The site on this target, a HicA family toxin from a type II toxin-antitoxin system, posed a problem of mixed chemistry. Small nonpolar side chains on a helix lay among acidic and basic ones, beside a short strand. A nanobody had to cover the nonpolar surface while leaving the polar groups with partners or water.

Target sequence: MKVNKRSYGTLRAMFPNTPEERRKEVDWDVFVAALGEAGFAARSGGGSMVSFKERAGTGTIIFHKPHPTPKIDPIMLQSMGKRMNKWFRWHRGVFAVVEKGDLD

Starting nanobody: EVQLVESGGGLVQPGGSLRLSCTTSTSVFSLLAVGWYRQAPGKQRELVASIYEGGFTFYADSMKGRFTISRDNARNTVFLEMNNLTTEDTAVYYCNALSFDDDDNLYKYWGQGTQVTVSS

Folding the sequences together gives this model.
Amino acid sequence: MKVNKRSYGTLRAMFPNTPEERRKEVDWDVFVAALGEAGFAARSGGGSMVSFKERAGTGTIIFHKPHPTPKIDPIMLQSMGKRMNKWFRWHRGVFAVVEKGDLD
Amino acid sequence: EVQLVESGGGLVQPGGSLRLSCTTSTSVFSLLAVGWYRQAPGKQRELVASIYEGGFTFYADSMKGRFTISRDNARNTVFLEMNNLTTEDTAVYYCNALSFDDDDNLYKYWGQGTQVTVSS
Repeated sequence: MKVNKRSYGTLRAMFPNTPEERRKEVDWDVFVAALGEAGFAARSGGGSMVSFKERAGTGTIIFHKPHPTPKIDPIMLQSMGKRMNKWFRWHRGVFAVVEKGDLD
Repeated sequence: EVQLVESGGGLVQPGGSLRLSCTTSTSVFSLLAVGWYRQAPGKQRELVASIYEGGFTFYADSMKGRFTISRDNARNTVFLEMNNLTTEDTAVYYCNALSFDDDDNLYKYWGQGTQVTVSS
């Protein structure tokens, strides 16, 4: 999957390999943007629930928007990664950065 | 440092339509997201719709099917098309933009708001 540089960093932090990645906190809207780049469209599921649906498939996964502060802590982000691995076979190696030539 | 100007609010009868505009001081492509929020009297501000840097959209569940968010990058403008309005849609509508600074800090910017009144 080709994503922009910011989304690449966000998505790889779901499957961390470095101390910096293991400490990464992600704003909810940054996470939504990253999943959108990776082909998952967000829809409200009522309350704090947000449904993420594959655009090129039939799979759906629900995550809760954190409150009162809309920040995903590192433990939550890694838990989300495990769920994406289980249901969509996501892992650290499925992502690539969109290169300058790719935008042309 | 991002400035936002809303327009297009007004008085409309139930069942009517309005198009809100939000003009940004910077390119819409350089923003993580631009969204519309609304606040009715005595209620908390709630998300209506957002458009993200990749062009994909998010709608609050209660607005699904009646409202459409879109963007015109040449004019640095984001639109909210509102159809089949009811009195429950009466609120001040605010444009919101999310941007990163040079240190990857996320900032949220707000417009002054535009009043939408749905009344028979």

Numbering is sequential along each chain. All structures and outcomes here were computed predictions, untested by experiment.

Initially, the binder's Leu32, Tyr52, Phe56 and Leu98 lay against the target helix spanning Asp29 to Gly36. Binder Phe58 covered the strand from Ala42 to Ser44, and binder Glu53, Phe100 and Leu106 reached target Asn4, Arg6 and Asp27, respectively. Each trial mutated the template, the best design so far, and was compared with it.

## Trial 1: Positions 98 and 106

L98V + L106H was predicted to bind much more weakly. These CDR3 leucines had rested against the target's Asp29 and Asp27, and the variant had no reliable pose. Shorter valine and more polar histidine may have fitted those surfaces poorly.

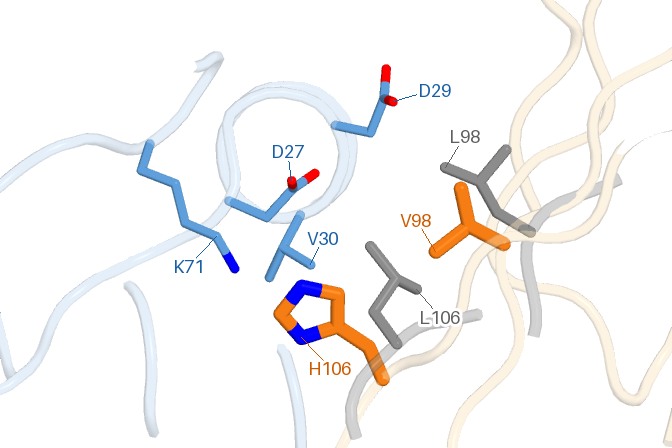
L98V + L106H near Asp27 and Asp29, with old side chains gray, new ones orange and target residues blue. The close-ups each come from a single predicted structure, whose polar contacts are dashed; the discussion ignores those that don't recur across predictions.

## Trial 2: Positions 32 and 52

With L32N + Y52R, computed binding went down sharply. Binder Leu32 in CDR1 and Tyr52 in CDR2 had covered the target's Val30, Val32 and Ala33 between them, with Tyr52 hydrogen-bonded to Asp29. No dependable pose remained, perhaps because strongly polar groups suited that nonpolar patch badly.

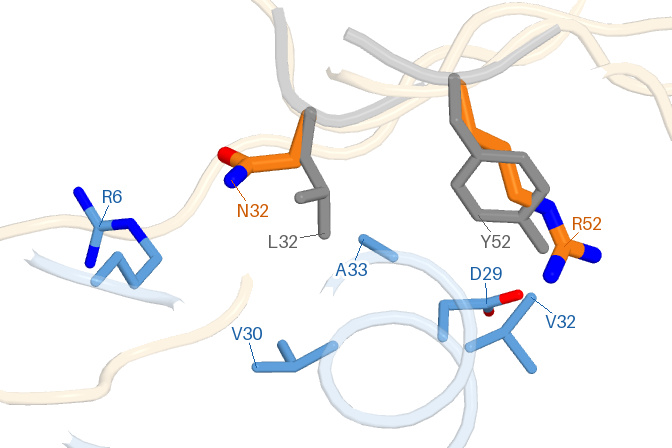
L32N + Y52R laid onto the template's pose, near target Asp29, Val30 and Ala33.

## Trial 3: Positions 29 and 108

The predicted effect of F29L + K108G was positive, and this became the template. Binder position 29 in CDR1 had no stable target contact before or after. Lys108 in CDR3 had only grazed the target's Asp27 and Pro70, and glycine made no lasting contact. The contacts did not explain the gain.

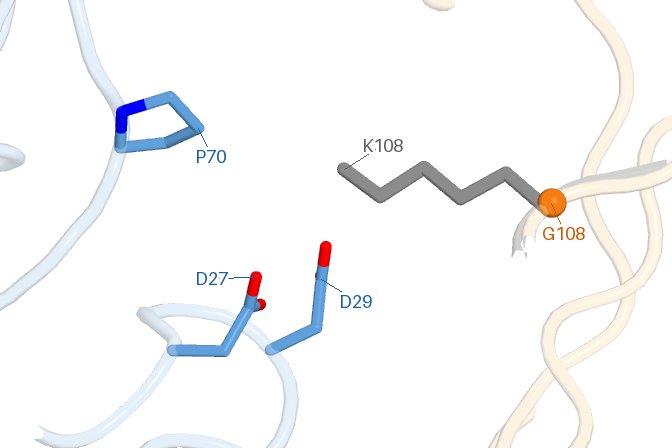
K108G near target Asp27 and Pro70.

## Trial 4: Positions 54 and 59

G54R + Y59D left computed binding essentially unchanged, so the template stayed. In CDR2, Arg54 formed a salt bridge with the target's Glu37, where glycine had made no steady contact. Binder Tyr59 had brushed target Ser44, whereas Asp59 and nearby Asp61 hydrogen-bonded to it, backbone to backbone. Asp61 also touched target Arg43. The cost of stripping water from polar groups may have offset these additions.

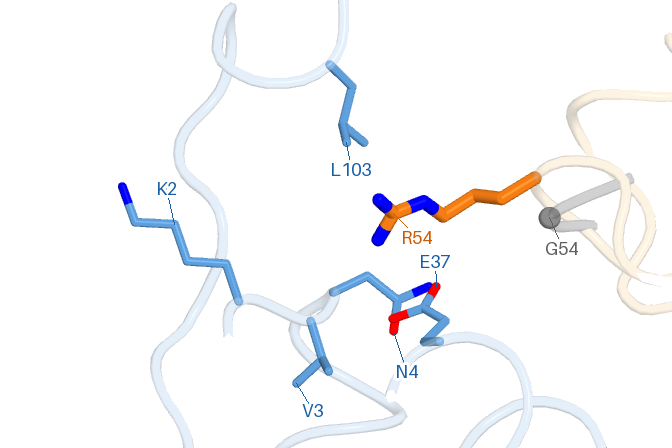
G54R near target Asn4, Glu37 and Leu103.

## Trial 5: Positions 52 and 100

Y52V + F100T was computed to be strongly unfavorable. Valine could not reproduce Tyr52's hydrogen bond to the target's Asp29, and threonine replaced the CDR3 ring lying against target Arg6. The pose became uncertain, plausibly because both small side chains left gaps.

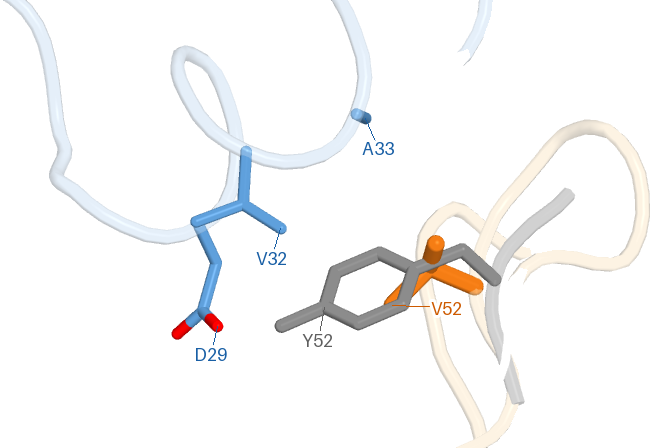
Y52V laid onto the template's pose, near target Asp29, Val32 and Ala33.

## Trial 6: Positions 59 and 98

Computed binding fell steeply with Y59T + L98H, and no credible pose emerged. Binder Tyr59 had only skimmed the target's Ser44, while Leu98 had pressed against Asp29. That made the histidine a likelier cause, though neither mutation was tested alone.

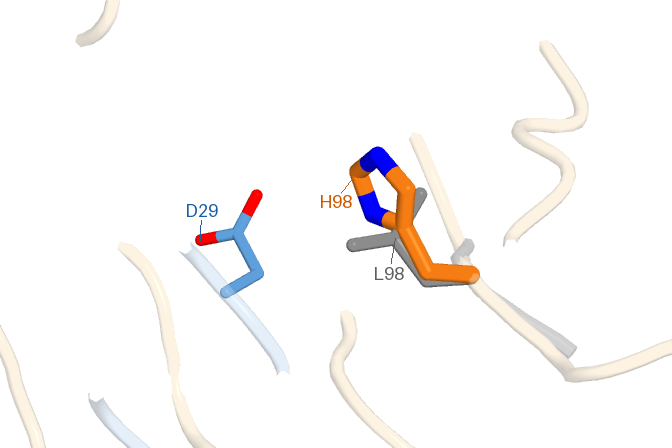
L98H laid onto the template's pose, near target Asp29.

## Trial 7: Positions 54 and 58

G54R + F58L was predicted to bind more tightly and was carried forward. Arg54 again added a salt bridge with the target's Glu37, and also touched Leu103. Leu58 retained phenylalanine's contacts from target Ala42 to Ser44 but gave up Val50. Binder Phe56 gained target Ala41 and Ala42, and binder Tyr59 made a backbone hydrogen bond with Ser44. Since G54R had brought no net gain alongside Y59D, the smaller leucine may have helped CDR2 settle against the strand.

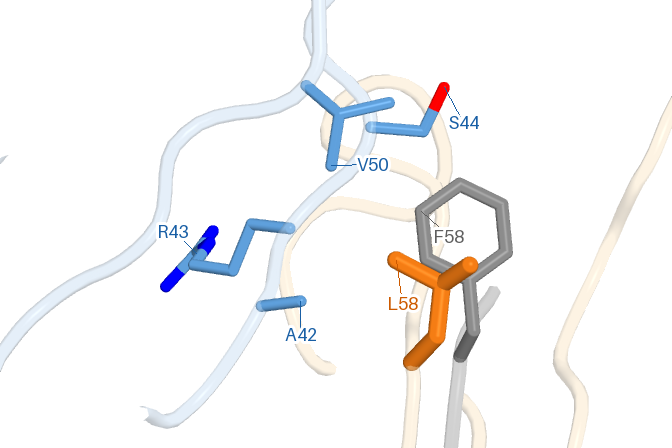
F58L beside target Ala42, Arg43, Ser44 and Val50.

## Trial 8: Positions 54 and 100

R54P + F100S had a large negative predicted effect. Proline removed the charge paired with the target's Glu37, and serine removed the ring covering Arg6 and Val30. No reliable pose was found. Earlier templates had managed without Arg54, suggesting that proline's rigidity or the missing ring mattered more.

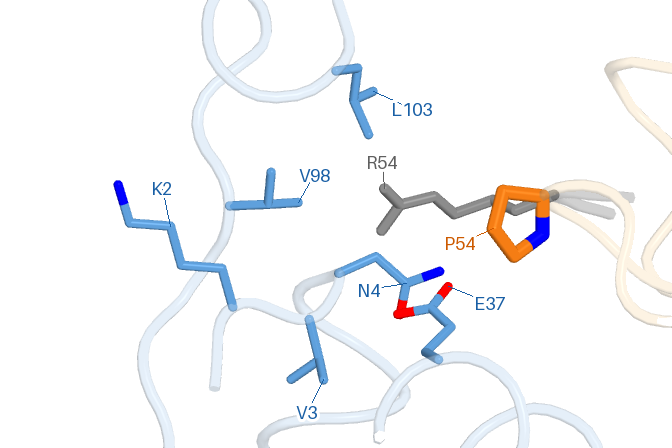
R54P laid onto the template's pose, near target Glu37 and Leu103.

## Trial 9: Positions 52 and 98

Y52M + L98F was predicted to bind far more weakly, with no well-defined pose. Both original residues had touched the target's Asp29. Methionine lacked tyrosine's hydroxyl and phenylalanine was bulkier than leucine, so hydrophobicity alone apparently did not suffice.

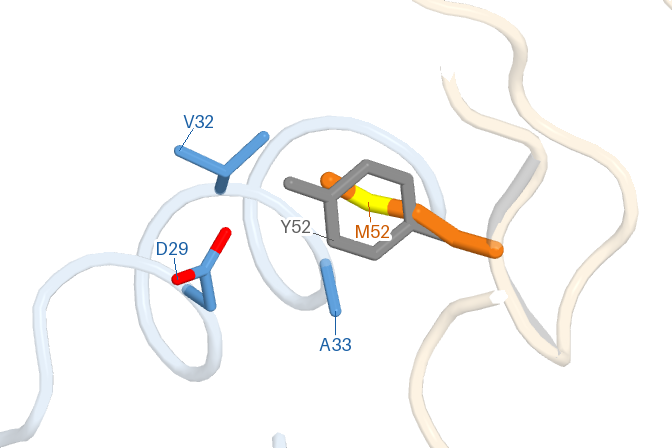
Y52M laid onto the template's pose, near target Asp29, Val32 and Ala33.

## Trial 10: Positions 56 and 59

Computed binding went up with F56S + Y59D, which became the template. Binder Phe56 had touched the target's Val32, Gly36, Ala41 and Ala42, while serine touched only Gly36. Asp59 kept the backbone hydrogen bond with target Ser44 and added one with Ala42, although binder Asp61 lost a salt bridge to Arg43. Removing the ring may have eased backbone pairing, since Y59D had not reached Ala42 in trial 4.

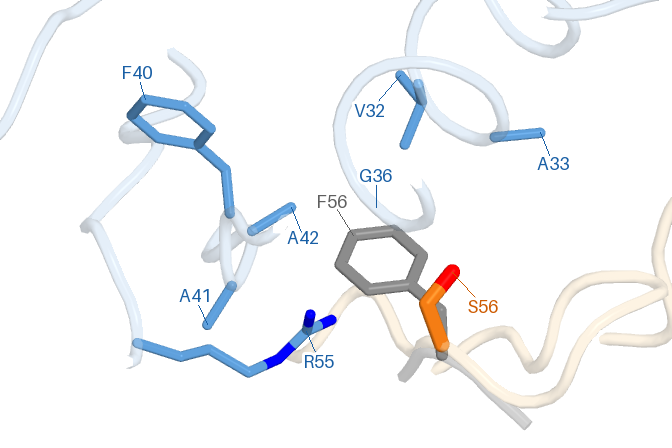
F56S near target Val32, Gly36 and Ala42.

## Trial 11: Positions 58 and 59

The predicted effect of L58A + D59P was strongly negative, and the pose was unresolved. Alanine offered less surface than leucine to the target's strand. Proline has no backbone NH, so it probably disrupted the pairing that Asp59 had made with target Ala42 and Ser44.

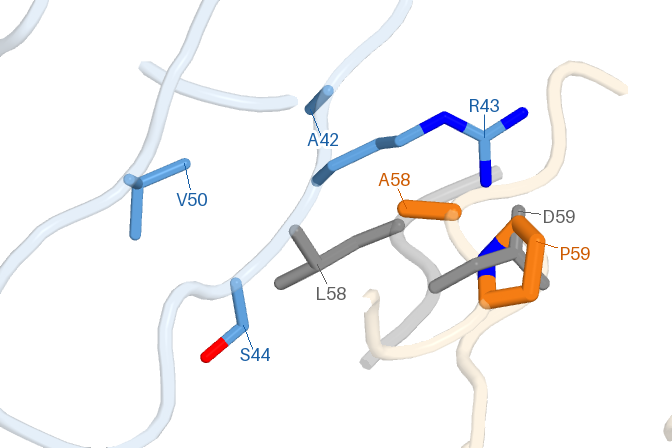
L58A + D59P laid onto the template's pose, near target Ala42, Arg43 and Ser44.

## Trial 12: Positions 32 and 58

L32F + L58F was computed to be highly unfavorable, leaving no trustworthy pose. Rings replaced the leucines lying on the target's Asp29 and Val30 and on its strand. Earlier templates had accommodated Phe58, so crowding at binder position 32 seemed likelier, though the altered CDR2 might also have lacked room.

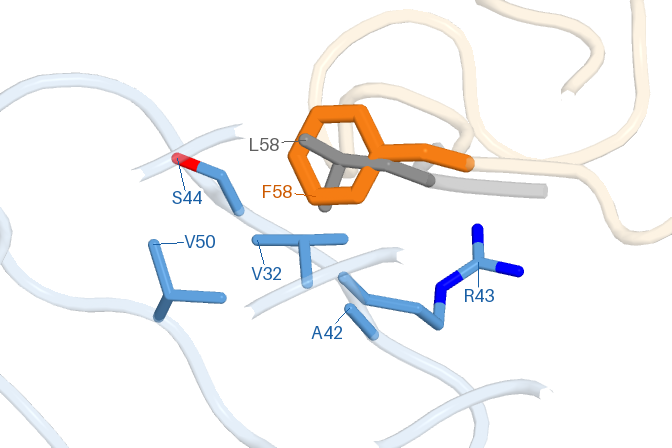
L58F near target Ala42, Arg43, Ser44 and Val50.

## Trial 13: Positions 54 and 106

With R54K + L106Q, computed binding dropped greatly. The nanobody adopted a different pose, in which Lys54 had none of arginine's contacts with the target's Asn4 and Glu37. Position 106 left target Asp27 for Phe63, His64 and Met80, hydrogen-bonding to the His64 backbone. Keeping the positive charge had not preserved the interface, though either mutation could have been responsible.

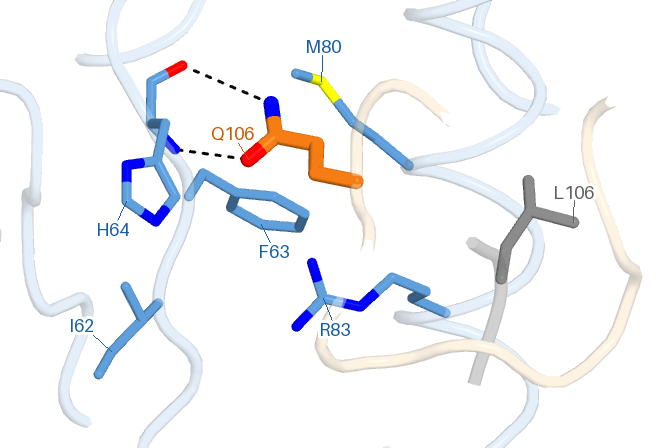
L106Q near target Phe63, His64 and Met80, with the old binder laid onto the new pose.

## Trial 14: Positions 52 and 56

Y52F + S56D was predicted to bind much more weakly and gave no convincing pose. Phenylalanine lacked the hydroxyl that had bonded to the target's Asp29. Aspartate, replacing the serine on target Gly36, may also have been repelled by neighboring Glu37.

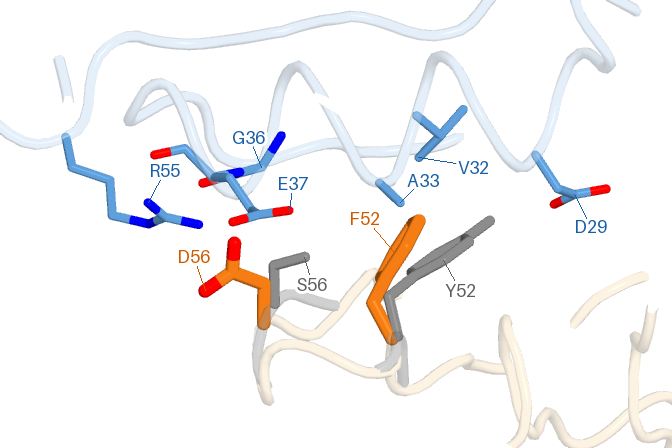
Y52F + S56D laid onto the template's pose, near target Asp29, Gly36 and Glu37.

## Trial 15: Positions 32 and 57

L32I + T57R had a large negative predicted effect. The pose shifted, and Ile32 kept the target's Val30 but exchanged Asp29 for Arg6. In CDR2, Arg57 only grazed the strand, much as threonine had. Binder Arg54 gained hydrogen bonding to target Arg55, and binder Ser56 left Gly36 to bond with Ala42. However, Asp59 lost its backbone pairing with Ala42 and Ser44, which may have outweighed those additions.

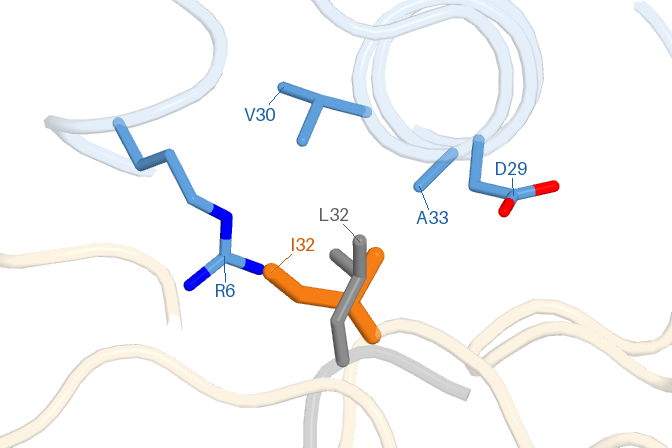
L32I near target Arg6, Asp29 and Val30.

## Trial 16: Positions 56 and 98

Computed binding went down substantially with S56Q + L98I. Gln56 kept serine's contact with the target's Gly36 and added a hydrogen bond to the Ala33 backbone, while Ile98, like leucine, touched Asp29. Binder Asp59 lost its backbone bond to target Ala42, possibly because the longer glutamine held CDR2 away.

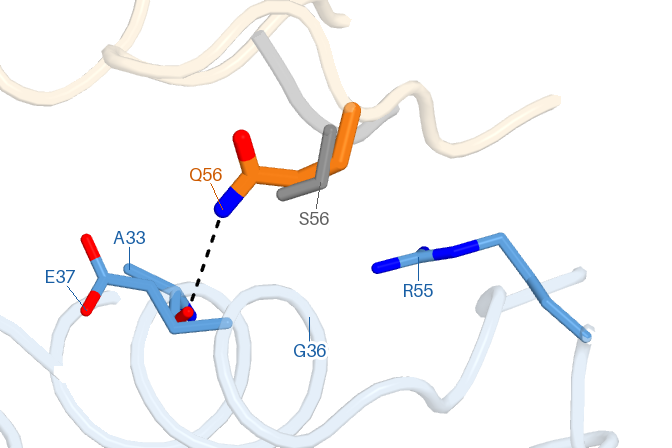
S56Q near target Ala33 and Gly36.

## Trial 17: Positions 32 and 100

L32F + F100P was computed to be very unfavorable. In a different pose, binder position 32 left the target's Asp29 and Val30 for Gln78, Ser79 and Lys82. Pro100 had no steady contact, whereas phenylalanine had covered target Arg6 and Val30. Changing both residues around Val30 probably undid the original fit.

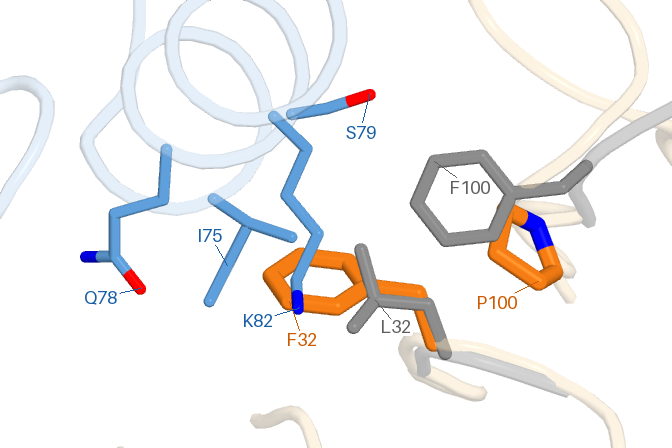
L32F + F100P with target Gln78, Ser79 and Lys82, the old binder laid onto the new pose.

## What the predictions favored

The best design came from trial 10 and carried F29L + G54R + F56S + F58L + Y59D + K108G. It had a confidently modelled interface and was predicted to bind far more tightly than the start.

Final nanobody: EVQLVESGGGLVQPGGSLRLSCTTSTSVLSLLAVGWYRQAPGKQRELVASIYERGSTLDADSMKGRFTISRDNARNTVFLEMNNLTTEDTAVYYCNALSFDDDDNLYGYWGQGTQVTVSS

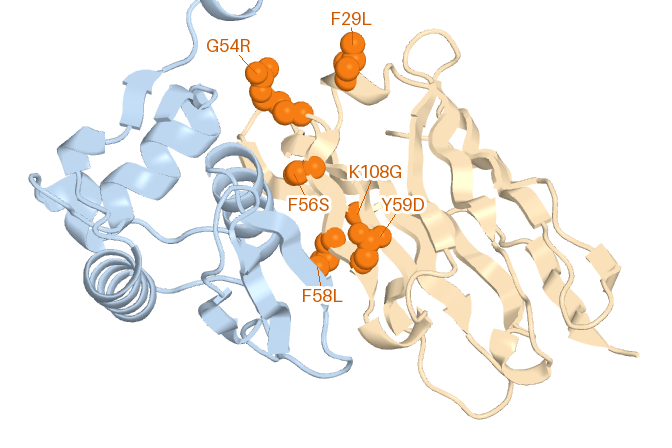
The final complex, with the target pale blue, the binder pale orange and side chains differing from the start as orange spheres.

Around the target's Asp29 and Val30, the predictions favored leucines at binder positions 32 and 98 and a ring with a hydrogen-bonding hydroxyl at 52. Binder Phe100 covered target Arg6, and binder Leu106 lay against Asp27. Every variant altering these positions had much weaker computed binding, although paired mutations left individual contributions uncertain.

In CDR2, the predictions favored arginine at 54 facing target Glu37, a small neutral residue at 56 over Gly36, and leucine at 58 on the strand. Binder Asp59 and Asp61 paired with that strand through their backbones, while binder Glu53 bonded to target Asn4 and Arg6 despite lying near the like-charged Glu37.

The changes to avoid, by these predictions, were reshaping the residues around the helix, losing the Tyr52 hydroxyl or Phe100 ring, placing proline in the contact loops, and adding bulk that could disturb backbone pairing with target Ala42 and Ser44.